# Side-chain changes in a minibinder against an archaeal rhodanese domain-containing protein

The target was a rhodanese domain-containing protein from Archaea, and the sequence used may represent one domain of it. Its site combined a partly hydrophobic helical surface with neighbouring loop residues.

Target sequence: MQNIEYEEALAVAKQNGKKLVWLGSEPTDYIRSLLDLEEEVIEAADPMEMLNAPKEELLKYEGSVLVCYHGNTSAFVSEMIKDKHGIETFNLKGGITSIVGEIF

Starting minibinder, 79 residues: DMTAMQAKYYKDHLAFRVRKMKEAGDDPKLIARFKRLQEKIAKLHSKLSKLLNRGETSKELKREIHRVIREVKKLPNPN

Predicted starting complex, target first:
Amino acid sequence: MQNIEYEEALAVAKQNGKKLVWLGSEPTDYIRSLLDLEEEVIEAADPMEMLNAPKEELLKYEGSVLVCYHGNTSAFVSEMIKDKHGIETFNLKGGITSIVGEIF
Amino acid sequence: DMTAMQAKYYKDHLAFRVRKMKEAGDDPKLIARFKRLQEKIAKLHSKLSKLLNRGETSKELKREIHRVIREVKKLPNPN
Repeated sequence: MQNIEYEEALAVAKQNGKKLVWLGSEPTDYIRSLLDLEEEVIEAADPMEMLNAPKEELLKYEGSVLVCYHGNTSAFVSEMIKDKHGIETFNLKGGITSIVGEIF
Repeated sequence: DMTAMQAKYYKDHLAFRVRKMKEAGDDPKLIARFKRLQEKIAKLHSKLSKLLNRGETSKELKREIHRVIREVKKLPNPN
């Protein structure tokens, strides 16, 4: 699991041909708006579904940046899929609250 | 079974959080709150898993699991 700061997160995902992956329950359009992001740079995934998915379904997340509210769920998922499948992802340190404050 | 999957998820997530909080040197009282809930959900997951392996289930046990999950969601920075 590799922690990353927001000022690097978008560039790193783009360099890898990947997206930010929102793990929270709010729609991605809301999160995209909060972060003032273009529509193609963020997607959603369910953390419990990810942890129960086969490796083949998870390969698409290699090089993605996982994002949650405080960076704890995304760190957990990032470590678990690395440990189980060798899939490398980044974790947005501190989650979206590190950018926009405690609004949830 | 969805409830058993949820219990396993939170059992593993809380264990991860407790390990990371200890590594970071967080407040021992806060760590204890997370660990108490981790132990509680782990026991409930084990009980439900044993029933399910016998082809049985328990509405009361599932309600207890959901109550613990609600308590987990009240923890500071749970996700």

The binder met this site with its first helix and its C-terminal loop. Early in the helix, Met5, Gln6 and Tyr9 covered the target stretch from Pro47 to Asn52. Further along, Asp12, His13, Phe16 and Arg17 lay against the target helix carrying Asn72, Thr73 and Phe76, while binder Arg19 and Lys20 formed salt bridges with target Glu79. In the binder's terminal loop, Asn77 and Asn79 reached the target segment from Tyr69 to Thr73.

All structures and effects on binding described here came from a predictive model, not from laboratory measurement. Each trial altered the best design so far, called the reference, and was compared with it.

## 1. Q6H

Q6H, in the first helix, made the design less likely to bind, by the model. Binder Gln6 had rested against target Met48, and histidine did the same. A rigid ring may have suited the spot less well than a flexible amide, but the contacts did not explain the difference.

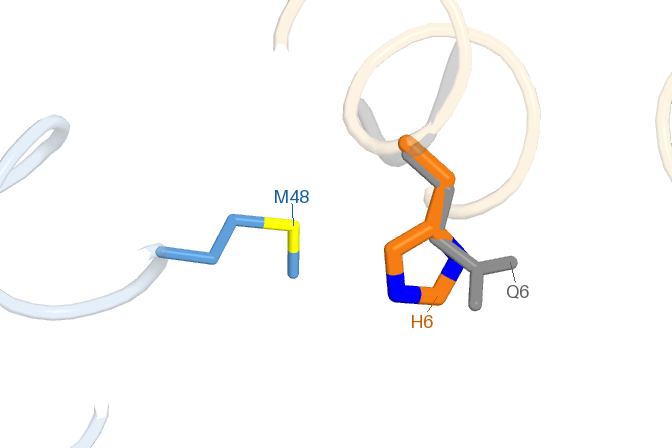
Q6H beside target Met48, with the old side chain in gray, the new one in orange and target residues in blue. Here and below, any dashes link polar atoms that lie close in one sampled model; a bond that most other predictions lack is treated as absent in the text.

## 2. Y9R

Y9R brought a large predicted loss. From the first helix, Tyr9 had nestled among target Pro47, Met48, Leu51 and Phe76, and with arginine there the model could not place the binder reliably. This nonpolar patch probably favored a broad aromatic ring and offered little compensation for burying a charge.

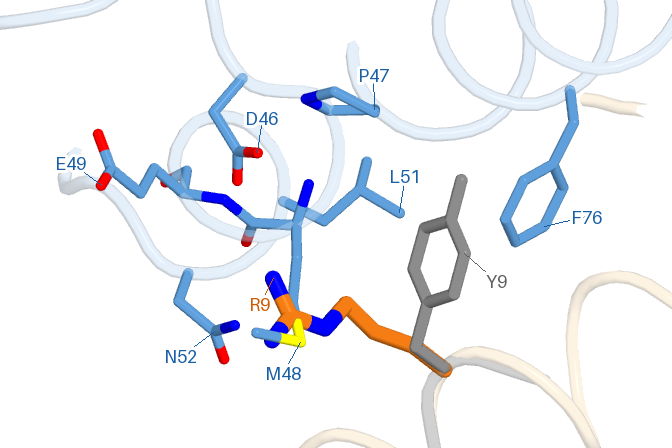
Y9R laid onto the earlier design's pose, among target residues including Pro47, Met48, Leu51 and Phe76.

## 3. R19K

With R19K in the first helix, the model judged binding far less likely. The salt bridge from binder Arg19 to target Glu79 gave way to a glancing contact. Because lysine preserved the positive charge, the result suggested that arginine's longer reach or its forked hydrogen-bonding group mattered.

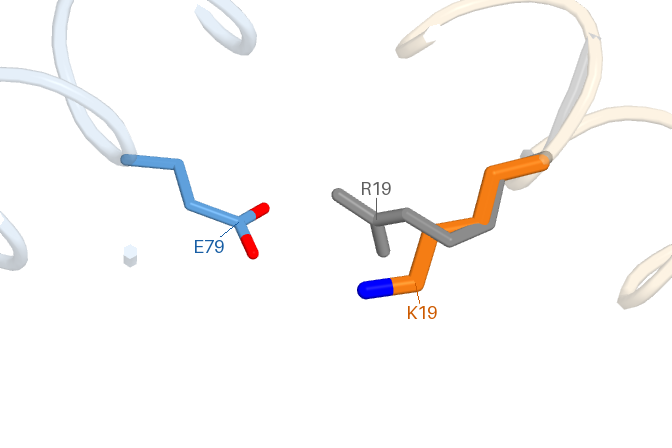
R19K beside target Glu79.

## 4. M2V and N77D

Together, M2V in the first helix and N77D in the terminal loop gave a predicted loss. Valine gave up the faint contact of binder Met2 with target Met48. Asp77 kept asparagine's hydrogen bonds to target His70 and Asn72, but put a negative charge near target Glu102. Repulsion was a plausible cost, despite an added backbone hydrogen bond between binder Asn79 and target Thr73, although neither change was tested alone.

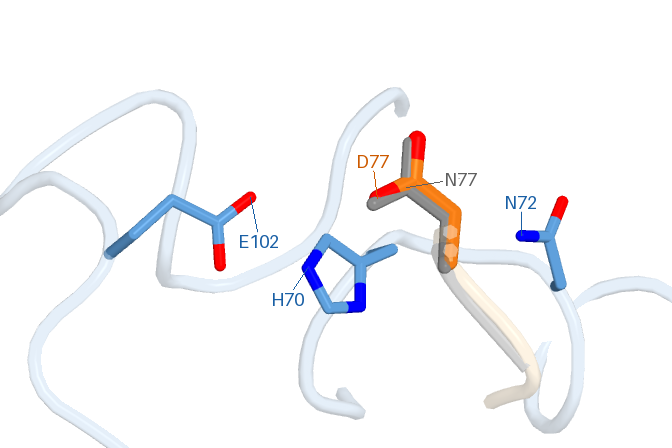
N77D with target His70, Asn72 and Glu102.

## 5. F16I

A large predicted loss followed F16I. In the first helix, Phe16 had spread across target Ala75, Phe76 and Glu79, whereas the isoleucine variant had no dependable bound arrangement. Hydrophobicity alone seemed insufficient, perhaps because a shorter, branched side chain could not cover the same surface as a flat ring.

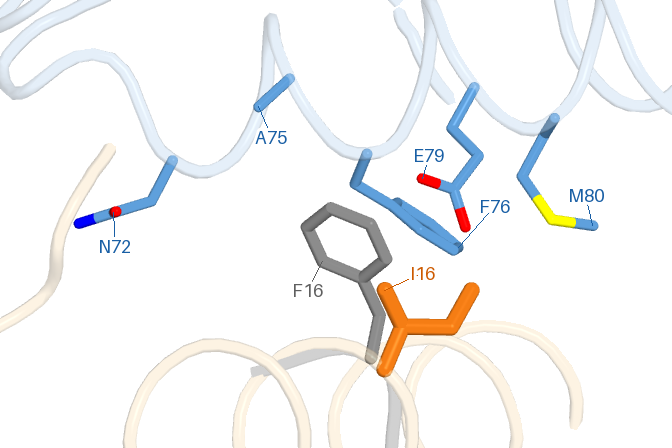
F16I laid onto the earlier design's pose, near target residues including Ala75, Phe76 and Glu79.

## 6. R17L

R17L, also in the first helix, lowered the modelled likelihood of binding. Leucine lay against target Asn72 as arginine had, and binder Asn79 gained a hydrogen bond to target Thr73. These contacts gave no clear reason for the loss, although a nonpolar side chain may have been a poorer neighbour for the target's amide.

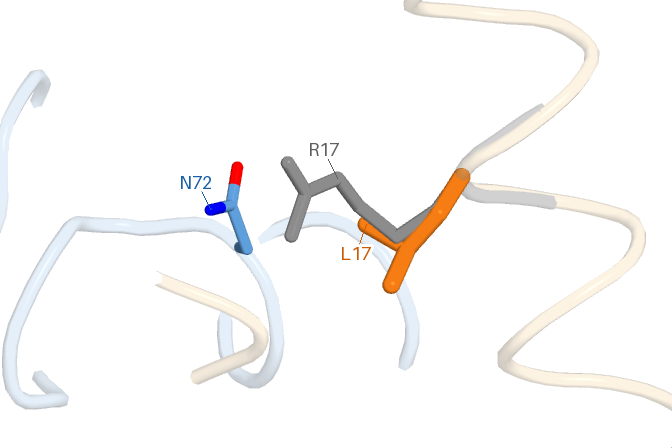
R17L beside target Asn72.

## 7. N79Y

Changing the binder's C-terminal residue, N79Y, left it far less likely to bind, by the model. Tyrosine retained the contact with target Tyr69 and the main-chain hydrogen bond with target Thr73, and added a similar bond with target Asn72. The contacts therefore did not account for the outcome, and an extra hydrogen bond proved no guarantee of improvement.

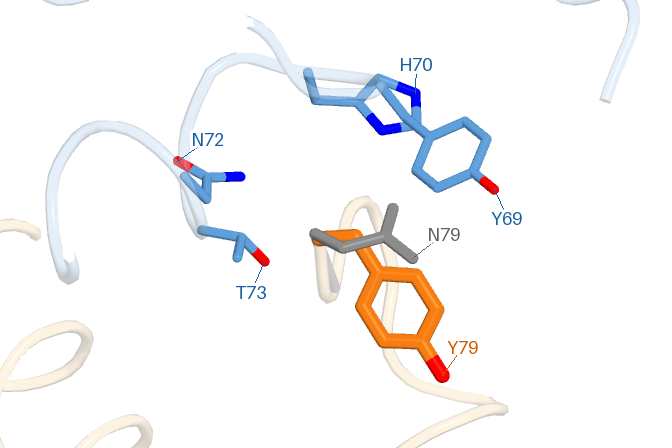
N79Y with target Tyr69, His70, Asn72 and Thr73.

## 8. Q6L and F16Y

The first-helix pair Q6L and F16Y produced a large predicted loss. Binder Leu6 still met target Met48. Binder Tyr16 kept phenylalanine's contacts with target Ala75, Phe76 and Glu79, and added a hydrogen bond to that glutamate. Removing water from the new hydroxyl may have carried a cost, but the contacts revealed no defect, and either change could have been responsible.

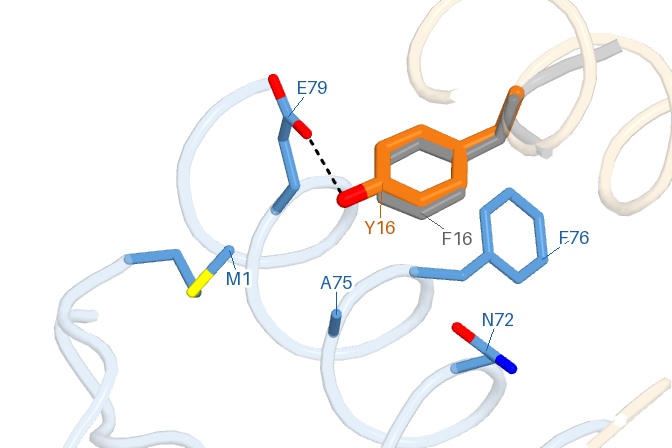
F16Y near target residues including Ala75, Phe76 and Glu79.

## 9. R19Q

R19Q made binding far less likely in the model. Glutamine, shorter and neutral, could not reproduce the salt bridge from the first helix to target Glu79, and the binder's placement became uncertain. Taken with the lysine result, this suggested that the position needed both the charge and the shape of arginine.

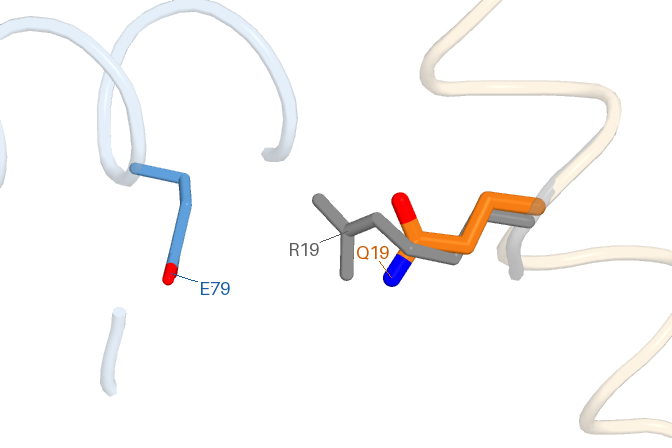
R19Q with target Glu79.

## 10. D12V and P78Q

Combining D12V in the first helix with P78Q in the terminal loop led to a large predicted loss. Binder Asp12 had leaned on target Phe76, while binder Pro78 had only grazed target Asn72 and Thr73. The variant yielded no trustworthy complex, so new contacts could not be read, and the effects of the two changes remained entangled.

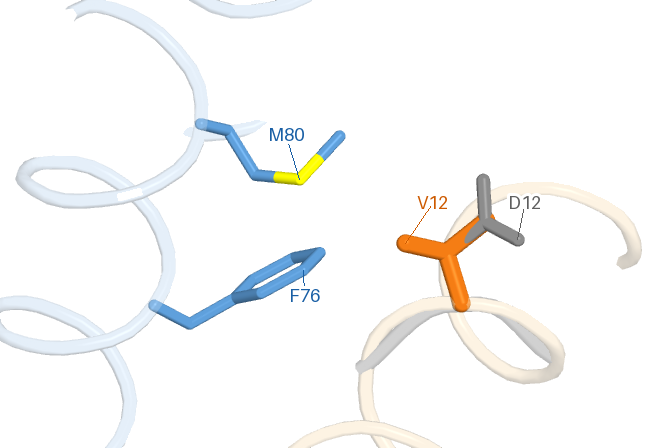
D12V laid onto the earlier design's pose, with target Phe76 and Met80.

## 11. R17Y and R19L

A design carrying R17Y and R19L was far less likely to bind, by the model. In the first helix, Arg17 had contacted target Asn72 and Arg19 had paired with target Glu79; without them, the binder could not be positioned with confidence. Loss of the salt bridge fitted the other results at position 19, though the tyrosine may also have contributed.

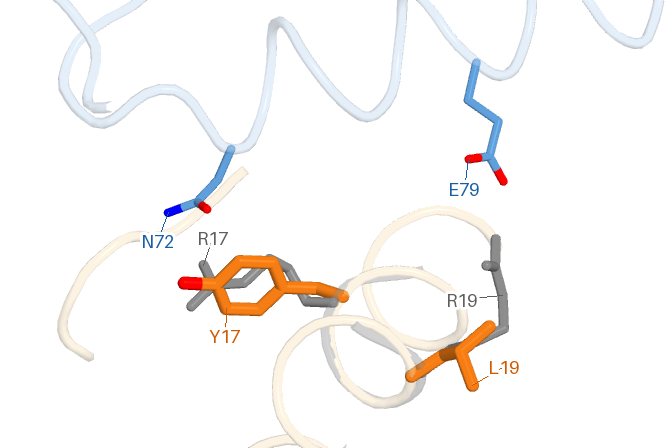
R17Y and R19L laid onto the earlier design's pose, with target Asn72 and Glu79.

## 12. N77Q and N79L

N77Q and N79L, both in the terminal loop, caused a large predicted loss. Gln77 lost asparagine's hold on target His70 and Asn72, which binder Pro78 engaged instead. Leu79 had a backbone hydrogen bond to target Thr73 but no longer lay against target Tyr69. The loop appeared to have shifted unfavorably, through either change or both. The starting design remained the reference.

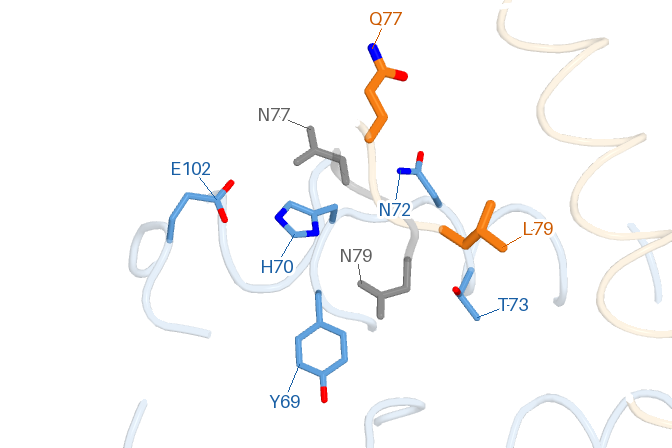
N77Q and N79L with target Tyr69, His70, Asn72, Thr73 and Glu102.

## 13. P78L

P78L, in the terminal loop, gave a predicted gain and was carried forward. Like proline, leucine only brushed target Asn72 and Thr73. The differences lay elsewhere: binder Asn79 gained a hydrogen bond to target Thr73, and binder Lys20 lost its salt bridge with target Glu79. Releasing proline's backbone constraint may have let the loop settle better. That explanation remained tentative, since glutamine had also removed the proline, in a losing combination with D12V.

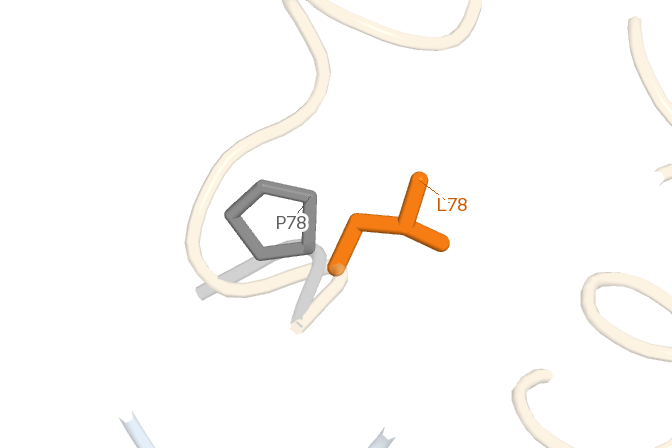
P78L, with no target residue close enough to be drawn.

## 14. K20W and N77L

On the new reference, K20W and N77L together brought a large predicted loss. In the first helix, Lys20 had lightly touched target Met1 and Glu79, whereas tryptophan settled against that methionine. In the binder's loop, Leu77 stayed against target His70 and kept the backbone hydrogen bond to target Asn72, but lost the hydrogen bond to the histidine. That missing polar interaction may have mattered, although its effect could not be separated from the tryptophan's.

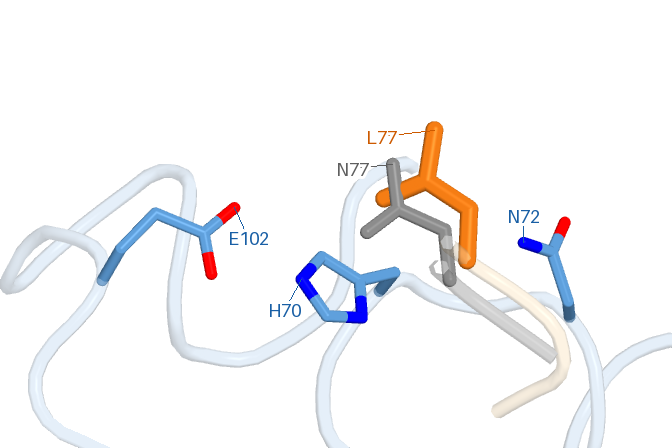
N77L with target His70, Asn72 and Glu102.

## 15. H13F and R54K

With H13F and R54K, the design was more likely to bind, by the model, and both changes entered the reference. In the first helix, His13 had lain against target Thr73 and Phe76, hydrogen-bonding to the threonine. Phenylalanine gave up that bond but extended the packing to target Asn72. Position 54, in the binder's second helix, made no persistent target contact before or after. A better fit of the larger, nonpolar ring was thus the likelier explanation, though no variant isolated it.

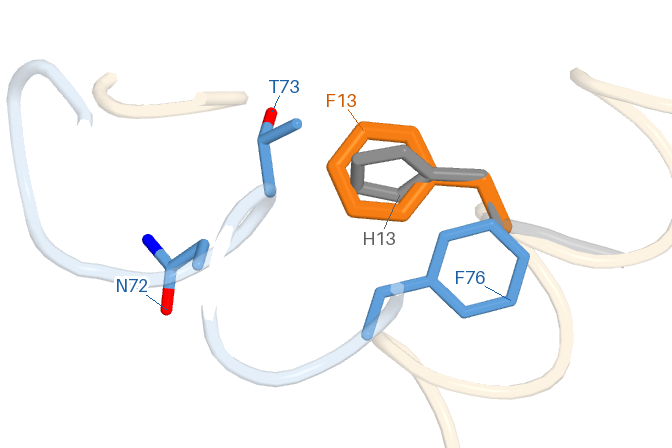
H13F with target Asn72, Thr73 and Phe76.

## 16. Q6E and K62S

Q6E and K62S left predicted binding essentially unchanged, and neither was kept. In the first helix, glutamate rested against target Met48 as glutamine had, while position 62, in the binder's third helix, had no lasting target contact with either side chain. Glutamate's similar shape may have explained this tolerance, unless the two changes offset each other.

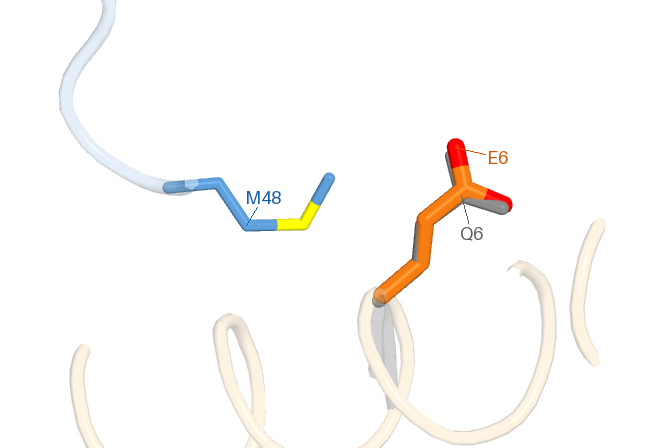
Q6E beside target Met48.

## The resulting design and the target's preferences

The best design overall carried H13F, R54K and P78L. By the model, it was far more likely to bind than the starting design, and its interface was predicted with confidence.

Final sequence: DMTAMQAKYYKDFLAFRVRKMKEAGDDPKLIARFKRLQEKIAKLHSKLSKLLNKGETSKELKREIHRVIREVKKLPNLN

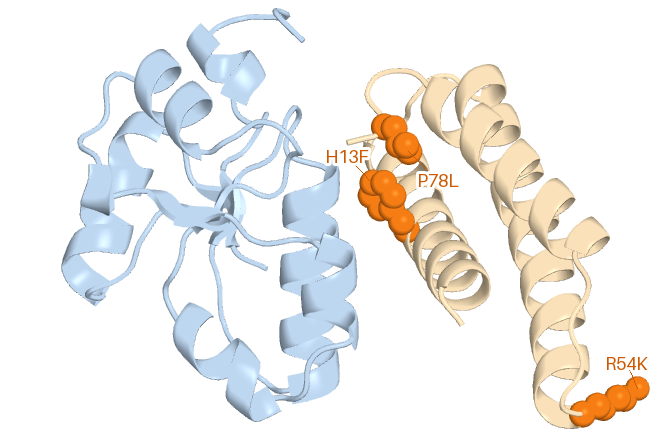
The whole final complex, with the target in pale blue, the binder in pale orange and side chains differing from the start as orange spheres.

The predictions favored an aromatic face on the binder's first helix, gathered around target Phe76. It comprised Tyr9 against the target's nonpolar patch, Phe16 over target Ala75 and, on the evidence of a paired change, Phe13 beside target Asn72 and Thr73. Alongside this face, they favored arginine at binder position 19 to pair with target Glu79, arginine over leucine at 17, and a glutamine-shaped side chain at 6. The salt bridge from binder Lys20 appeared dispensable.

In the binder's terminal loop, the model preferred small polar asparagines at 77 and 79, engaging the target from Tyr69 to Thr73, with leucine rather than proline between them. Single changes argued against arginine at 9, isoleucine at 16, lysine or glutamine at 19, and histidine at 6 or tyrosine at 79. Paired changes cautioned, less firmly, against lengthening binder residue 77, making it nonpolar, or giving it a negative charge near target Glu102.